# Design review: a minibinder against bacterial dihydrofolate reductase

The target was bacterial dihydrofolate reductase.

Target sequence: MLISLIAAMTPGRAIGVGGKLPWHLPADLKRFKLITRGHTVIMGRKTFNSIGRALPNRHNFVLSRSTPNPLPADTHWFTDLPAALAAAERQGETEAFIIGGGEVYTAALPQAHKLYLTLVHQPEPPNADAWFPQWRQEQWQLTEKSSAPEMDFLTYTRQ

Starting binder sequence: QNLSEEELKEIIEELYEEFKKEKHTEEEALEFFSELWELAKKYGLPIRVQGLIFYLWNKYFEEQDELEEEENQ

A model of the two together, with the target as the first chain:
Amino acid sequence: MLISLIAAMTPGRAIGVGGKLPWHLPADLKRFKLITRGHTVIMGRKTFNSIGRALPNRHNFVLSRSTPNPLPADTHWFTDLPAALAAAERQGETEAFIIGGGEVYTAALPQAHKLYLTLVHQPEPPNADAWFPQWRQEQWQLTEKSSAPEMDFLTYTRQ
Amino acid sequence: QNLSEEELKEIIEELYEEFKKEKHTEEEALEFFSELWELAKKYGLPIRVQGLIFYLWNKYFEEQDELEEEENQ
Repeated sequence: MLISLIAAMTPGRAIGVGGKLPWHLPADLKRFKLITRGHTVIMGRKTFNSIGRALPNRHNFVLSRSTPNPLPADTHWFTDLPAALAAAERQGETEAFIIGGGEVYTAALPQAHKLYLTLVHQPEPPNADAWFPQWRQEQWQLTEKSSAPEMDFLTYTRQ
Repeated sequence: QNLSEEELKEIIEELYEEFKKEKHTEEEALEFFSELWELAKKYGLPIRVQGLIFYLWNKYFEEQDELEEEENQ
């Protein structure tokens, strides 16, 4: 099973300001949907709470030390990332996607095979409070790059 | 501000349901979601309102893909 991280960030790796993105990115949202549809998406509880509902046409896995009662519809809850990844693999998942937030990206990066990164052409927000983890570029090969007017789409594969 | 976060979410959901009553081009849909975002900005971009817009975006375009697949079959 491939383990992939998918994120939108500034060149300085900011992924949020007070837990929210300061920009609207329609091309990134379309790309996110096309890449992740039909797959397992894994997120932290804080990220799930901001969305409020399971994303349609995906297997929604939520990481949390506690489980709500009742469970939100169409969600599966796990106490840690290894448990979520093992469950996805047992279900025949071919590529699992880490969709945030910063703590989950940091936990997943050591074992990740692919990075789907959107670099937004926006200035660094002065009050950013969440970042994508720094990765060692000598360990990663840029395998795909495309550009849109306001962003670049980069795919890295672990060497 | 005059609206609570919950009132803002209810308004956004109502606007979405009215929007879906008619067929739209992709350009019209992108404009609609941009307007929802501008509305959320007016009330300080609450994180749960951003998450709702992200959810509705994914829901809308998943449904559009399903309709296109049915028309091509």

All structures and outcomes described here were computed predictions, and none was confirmed by experiment.

## 1. L to Y at position 30

The first design replaced L with Y at position 30, in the binder's second helix, and the predicted interface was plausibly less stable. L30 had only grazed target P26. With Y there, the binder could not be placed reliably on the target, so no new contacts could be read. The larger ring may have been hard to accommodate. The starting binder remained the parent sequence.

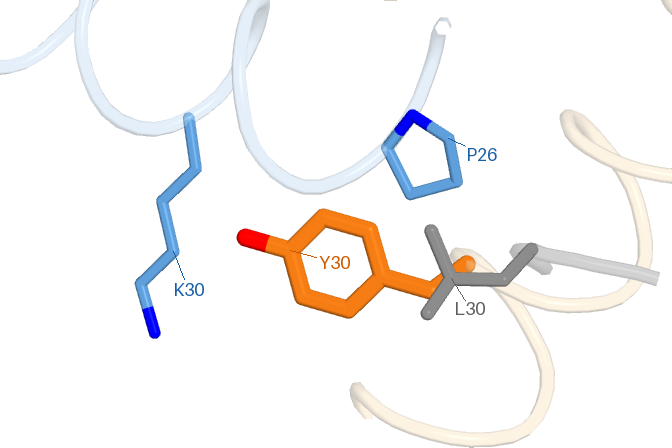
L to Y at position 30 beside target P26 and K30, with the old side chain gray, the new one orange and target residues blue. Here and below, any dashes link polar atoms that lie close in one sampled model; a bond that most other predictions lack is treated as absent in the text.

## 2. F to I at position 54 and Y to S at position 55

This design combined F to I at position 54 with Y to S at position 55, both in the third helix, and the modelled interaction suffered. F54 had nestled among target L29, F32, I51 and L55, while Y55 had rested on target R53, A54 and P56. The variant had no dependable placement. Removing both rings probably cost much of the nonpolar packing, although their contributions could not be separated. Neither replacement was kept.

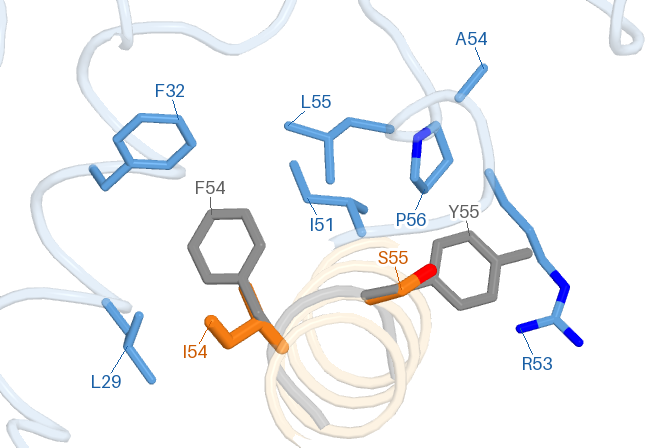
F to I at position 54 and Y to S at position 55, overlaid on the parent's pose with target L29, F32, I51, R53, L55 and P56.

## 3. R to Q at position 48

For R to Q at position 48, in the third helix, the computed binding verdict was neutral. Both side chains merely brushed target N49 and S50, which suggested that the positive charge did little at this edge of the site. R48 stayed.

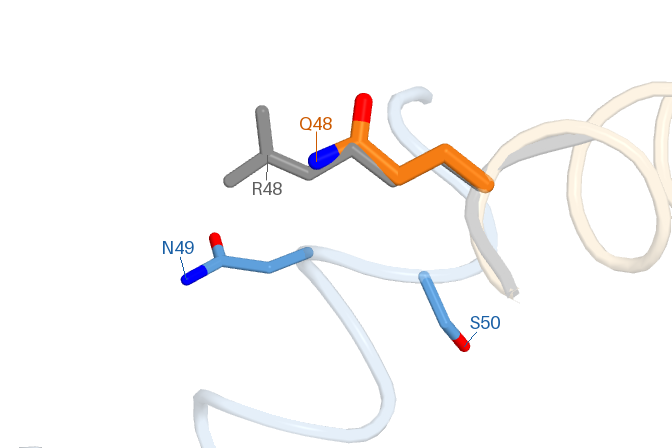
R to Q at position 48, with target N49 and S50.

## 4. S to A at position 34 and I to V at position 47

In silico, S to A at position 34 together with I to V at position 47 was expected to raise affinity. Position 34, in the second helix, made only glancing contact with target H24 before and after. Position 47, in the third, stayed against target S50. These contacts did not explain the gain. A generally favors helices more than S does, and V is a little smaller than I, but neither replacement could be credited alone. Both entered the parent sequence.

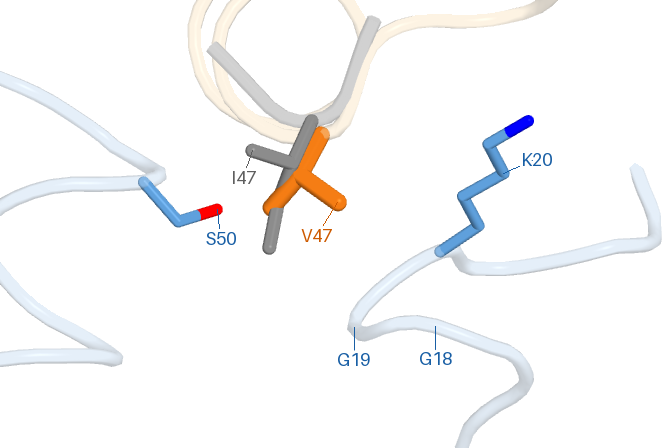
I to V at position 47, with target G18, G19, K20 and S50.

## 5. L to D at position 30

Replacing L with D at position 30, in the second helix, was predicted to strengthen binding. Where L30 had hardly reached target P26, D30 formed a salt bridge with target K30, which also paired with binder E26. Binder W57 meanwhile left target P26 and gained packing against target K30 and K33.

A short acidic side chain apparently suited this spot because it complemented the nearby positive charge, which neither L nor Y could do. The altered W57 packing may also have helped. D30 was carried forward.

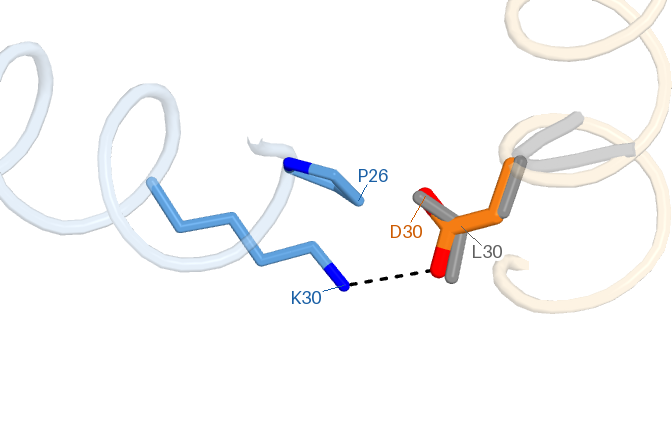
L to D at position 30, with target P26 and K30.

## 6. L to M at position 52

The design with L to M at position 52, in the third helix, was expected to come out level with the parent sequence. L52 had skimmed target S50, I51 and R53, and M52 skimmed only the first two. Binder K59 also came close to the like charge of target R53. The more flexible side chain found no firmer packing, and L52 was retained.

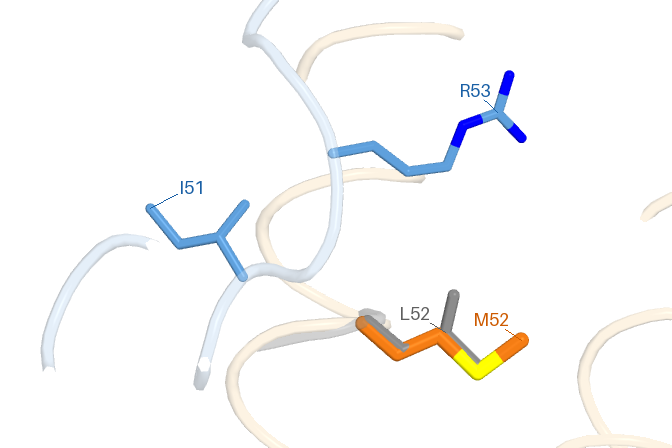
L to M at position 52, with target I51 and R53.

## 7. N to L at position 58

After N to L at position 58, in the third helix, the modelled interface was plausibly more stable. N58 had lain against target L55 and hydrogen-bonded to target R58. L58 gave up that bond but packed against target K33, L55, P56 and R58, while binder Y55 lost its contact with target A54.

Broader nonpolar packing seemed to outweigh these losses. K and R carry hydrocarbon stretches below their charged tips, so even a basic surface can accept a side chain such as L. L58 joined the parent sequence.

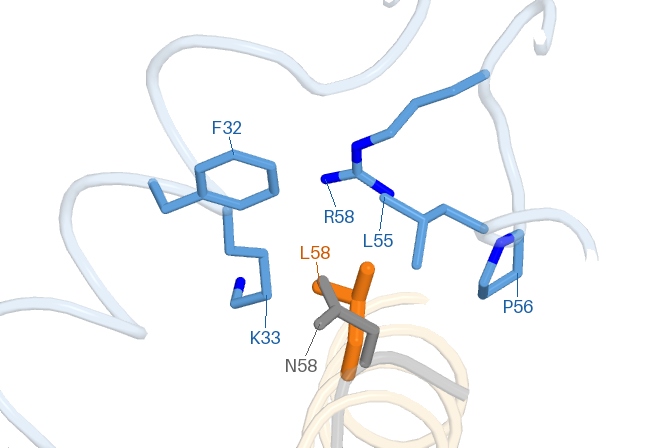
N to L at position 58, with target F32, K33, L55, P56 and R58.

## 8. F to I at position 54 and Y to F at position 55

With F to I at position 54 and Y to F at position 55, the predicted interaction suffered. F54 had filled the hydrophobic patch of target L29, F32, I51 and L55, whereas I54 scarcely reached target L21 and L29. F55 preserved the packing of Y55 against target R53 and P56. Binder L58 traded target R58 for F32.

The contacts pointed to the smaller, branched I54 as the likelier cause, although a role for the missing Y55 hydroxyl could not be excluded. The pair was dropped.

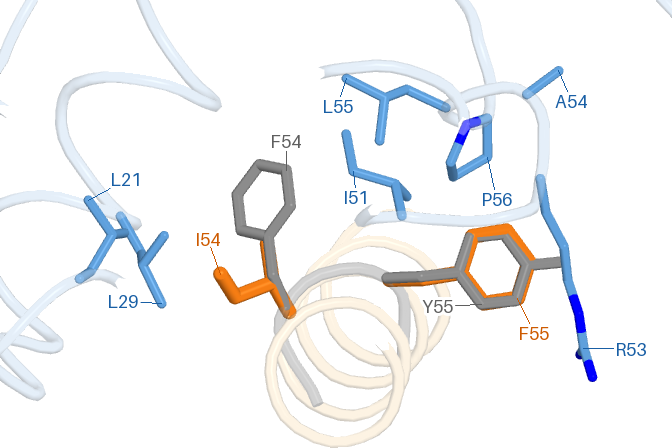
F to I at position 54 and Y to F at position 55, with target L21, L29, I51, R53, L55 and P56.

## 9. K to R at position 20

The predicted verdict on K to R at position 20, in the binder's first helix, was neutral. Neither side chain kept a consistent contact with the target, and the charge was conserved. The parent sequence stood.

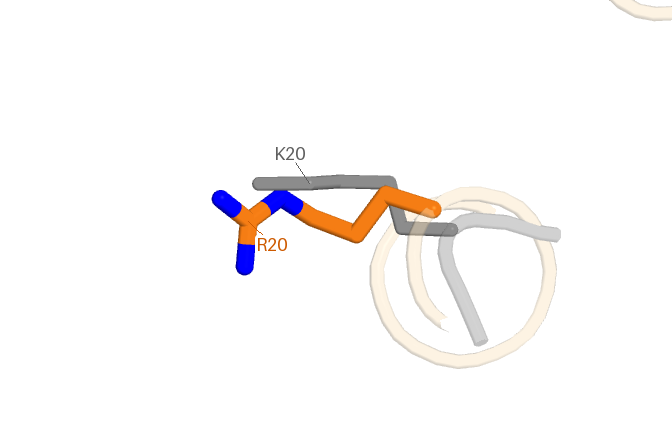
K to R at binder position 20, with no target residue near enough to draw.

## 10. E to Y at position 13 and L to H at position 58

Together, E to Y at position 13 and L to H at position 58 were computed to lower affinity. In the first helix, the salt bridge from E13 to target R53 became a hydrogen bond from Y13. H58 kept the packing against target K33, L55 and P56 but exchanged target R58 for F32. Target P56 also lost binder Y55 and picked up binder E62.

The more polar, rigid H may have fitted less well than L, but the loss could have come from either position. Neither replacement was adopted.

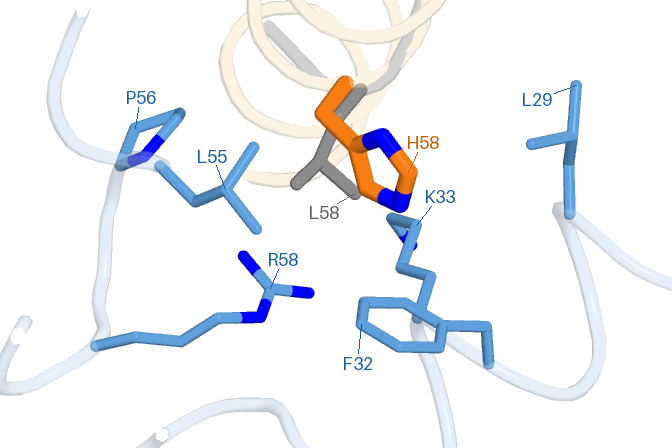
L to H at position 58, with target L29, F32, K33, L55, P56 and R58.

## 11. Y to M at position 55 and L to R at position 58

Combining Y to M at position 55 with L to R at position 58 was predicted to weaken binding greatly. The two parent residues had together covered target K33, R53, L55, P56 and R58, but the variant gave no trustworthy bound arrangement. Placing a positive charge near target K33 and R58 while removing a neighboring ring was a plausible cause, though no contacts were available to confirm it. The design was set aside.

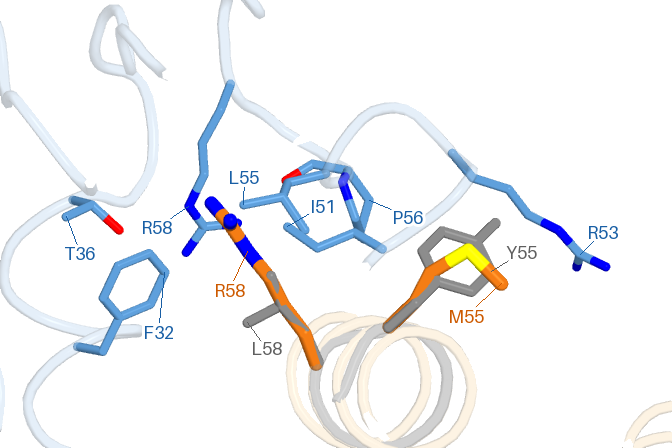
Y to M at position 55 and L to R at position 58, overlaid on the parent's pose with target F32, R53, L55, P56 and R58.

## 12. L to F at position 45 and Y to A at position 55

The design carrying L to F at position 45 and Y to A at position 55 was expected to finish far behind the parent sequence. Position 45, in the loop before the third helix, leaned on target P22 as either L or F. A55 still met target R53 but no longer reached P56.

Aromatic rings often stack well against proline, so losing that surface was the more visible explanation, although a cost from the bulkier F45 remained possible. L45 and Y55 stayed.

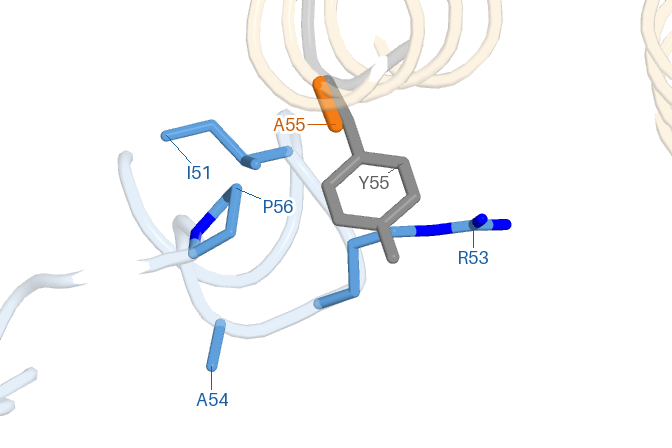
Y to A at position 55, with target I51, R53, A54 and P56.

## 13. E to H at position 13

After E to H at position 13, the computed interface was plausibly as stable as before. The salt bridge to target R53 gave way to a faint contact, so that pairing appeared dispensable. This hinted that H58 had mattered more in design 10, although Y13 was never tried alone. E13 was kept.

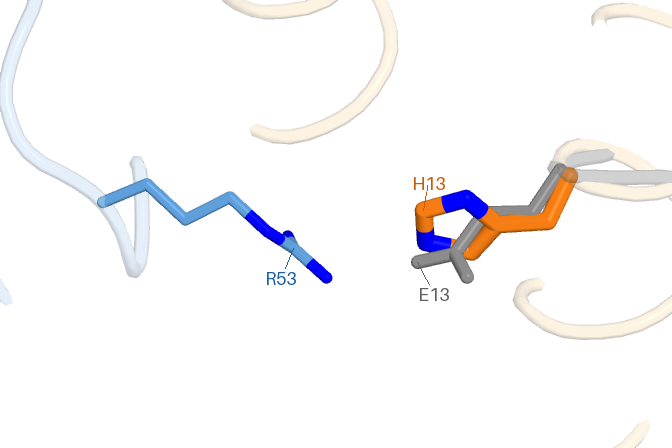
E to H at position 13, with target R53.

## 14. E to K at position 69

With E to K at position 69, near the end of the third helix, the modelled interaction was essentially unaffected. The salt bridge to target R37 disappeared, K69 found no lasting partner, and binder E66 lost its hydrogen bond to target N57. Binder E62 and D65 also paired with R37, which may have made E69 redundant. The replacement was not carried forward.

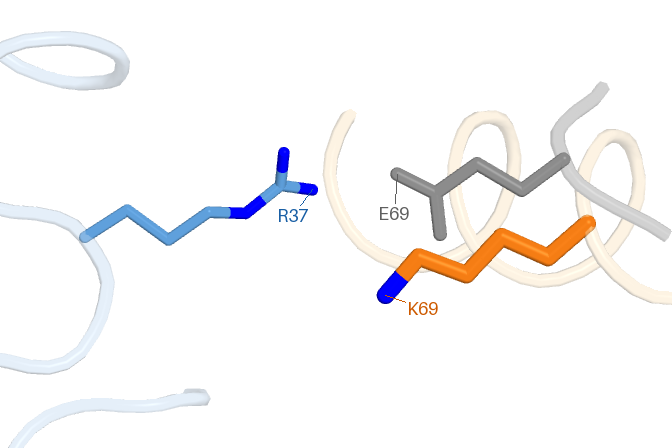
E to K at position 69, with target R37.

## 15. D to E at position 65

For D to E at position 65, in the third helix, the predicted binding verdict was neutral. Both acids formed salt bridges with target K33 and R37, and the longer E added some packing against R37. These flexible partners seemed able to accommodate either length. D65 remained.

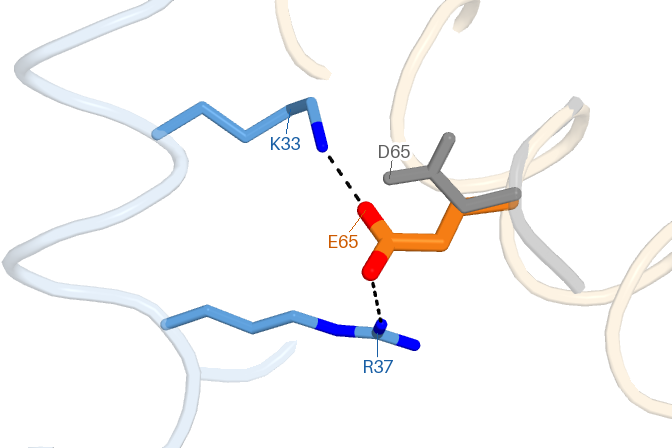
D to E at position 65, with target K33 and R37.

## 16. Q to N at position 50

In silico, Q to N at position 50, in the third helix, was not expected to alter affinity appreciably. Q50 had rested against target K20, while the shorter N50 only grazed target K20 and L21. Close contact with this loop apparently added little here, and Q50 was retained.

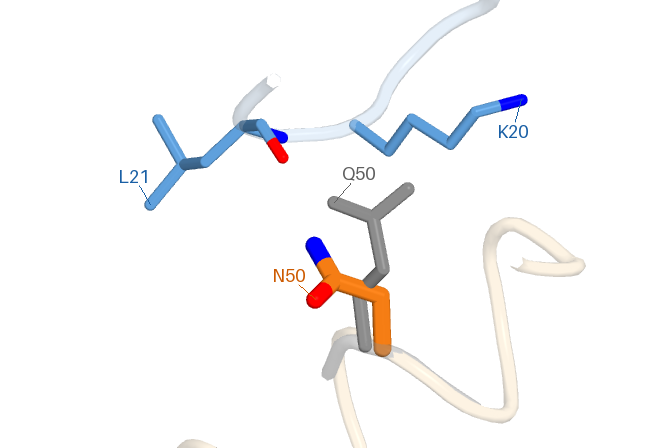
Q to N at position 50, with target K20 and L21.

## 17. V to T at position 47

Replacing V with T at position 47 was predicted to leave binding about the same. In the parent sequence, V47 sat against target G19 and S50. The similarly shaped T47 kept S50 and traded the G19 packing for a hydrogen bond to the backbone of target G18. The gain and loss may have balanced, and V47 stayed.

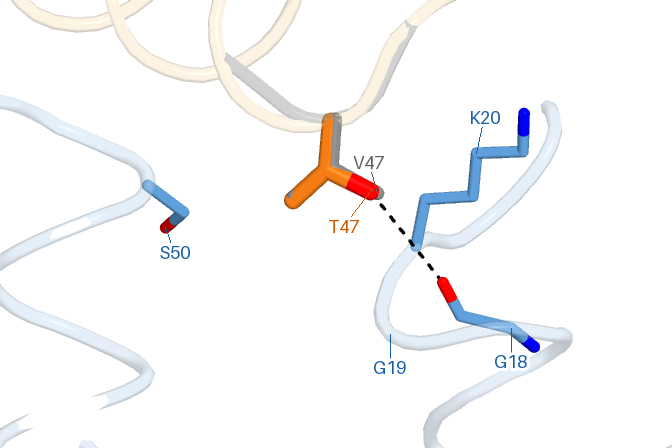
V to T at position 47, with target G18, G19, K20 and S50.

## 18. Y to H at position 43

The design with Y to H at position 43, in the second helix, was expected to come out level with the parent sequence. Neither ring engaged the target consistently, which fitted a position outside the interface. Y43 was kept.

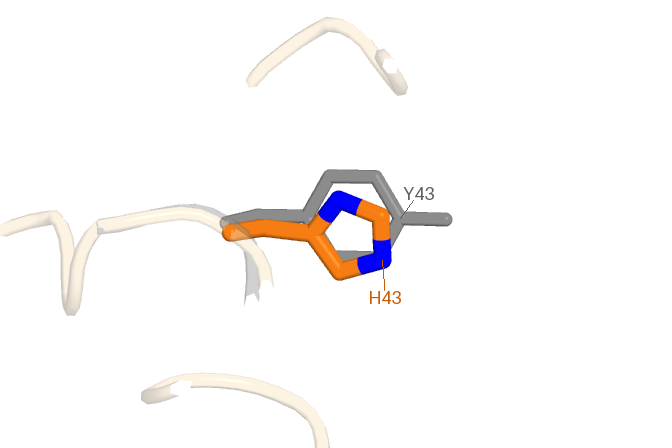
Y to H at position 43, with no target residue near enough to draw.

## The final design and what the predictions favored

The best sequence overall came from design 7 and was predicted to bind far better than the start, with a confidently modelled interface. It carried L to D at position 30, S to A at position 34, I to V at position 47 and N to L at position 58.

Final binder sequence: QNLSEEELKEIIEELYEEFKKEKHTEEEADEFFAELWELAKKYGLPVRVQGLIFYLWLKYFEEQDELEEEENQ

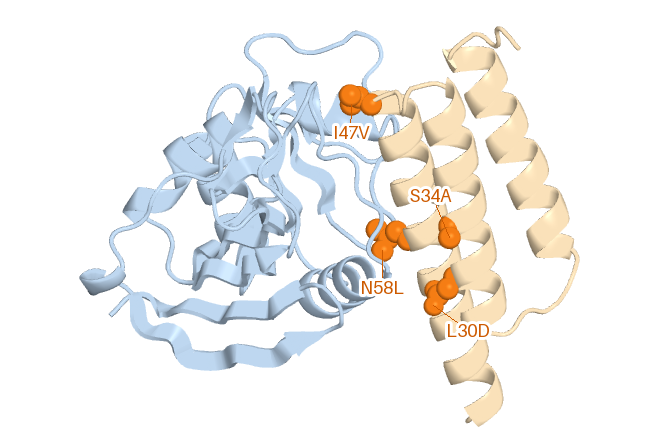
The whole final complex, with the target pale blue, the binder pale orange and side chains that differ from the start as orange spheres.

The predictions favored a nonpolar center on the binder's third helix: an aromatic F54 against target L29, F32, I51 and L55, a ring at position 55 against target R53 and P56, and an aliphatic L58 against target K33, L55, P56 and R58. The case for the two rings rested on paired replacements. Binder W37, W57 and F61 supplied further packing but were never varied.

Around that center, the predictions favored acids facing the target's basic residues. The clearest case was D30, which joined E26 at target K30. Binder E62 paired with target R37 and R58, and either acid at position 65 served target K33 and R37. The salt bridges from E13 and E69 each appeared expendable. A34 and V47 helped as a pair, and T was tolerated at position 47.

The changes to avoid, on these predictions, were a bulky Y at position 30 and combinations that removed the ring at position 54 or 55 or put H or R at position 58.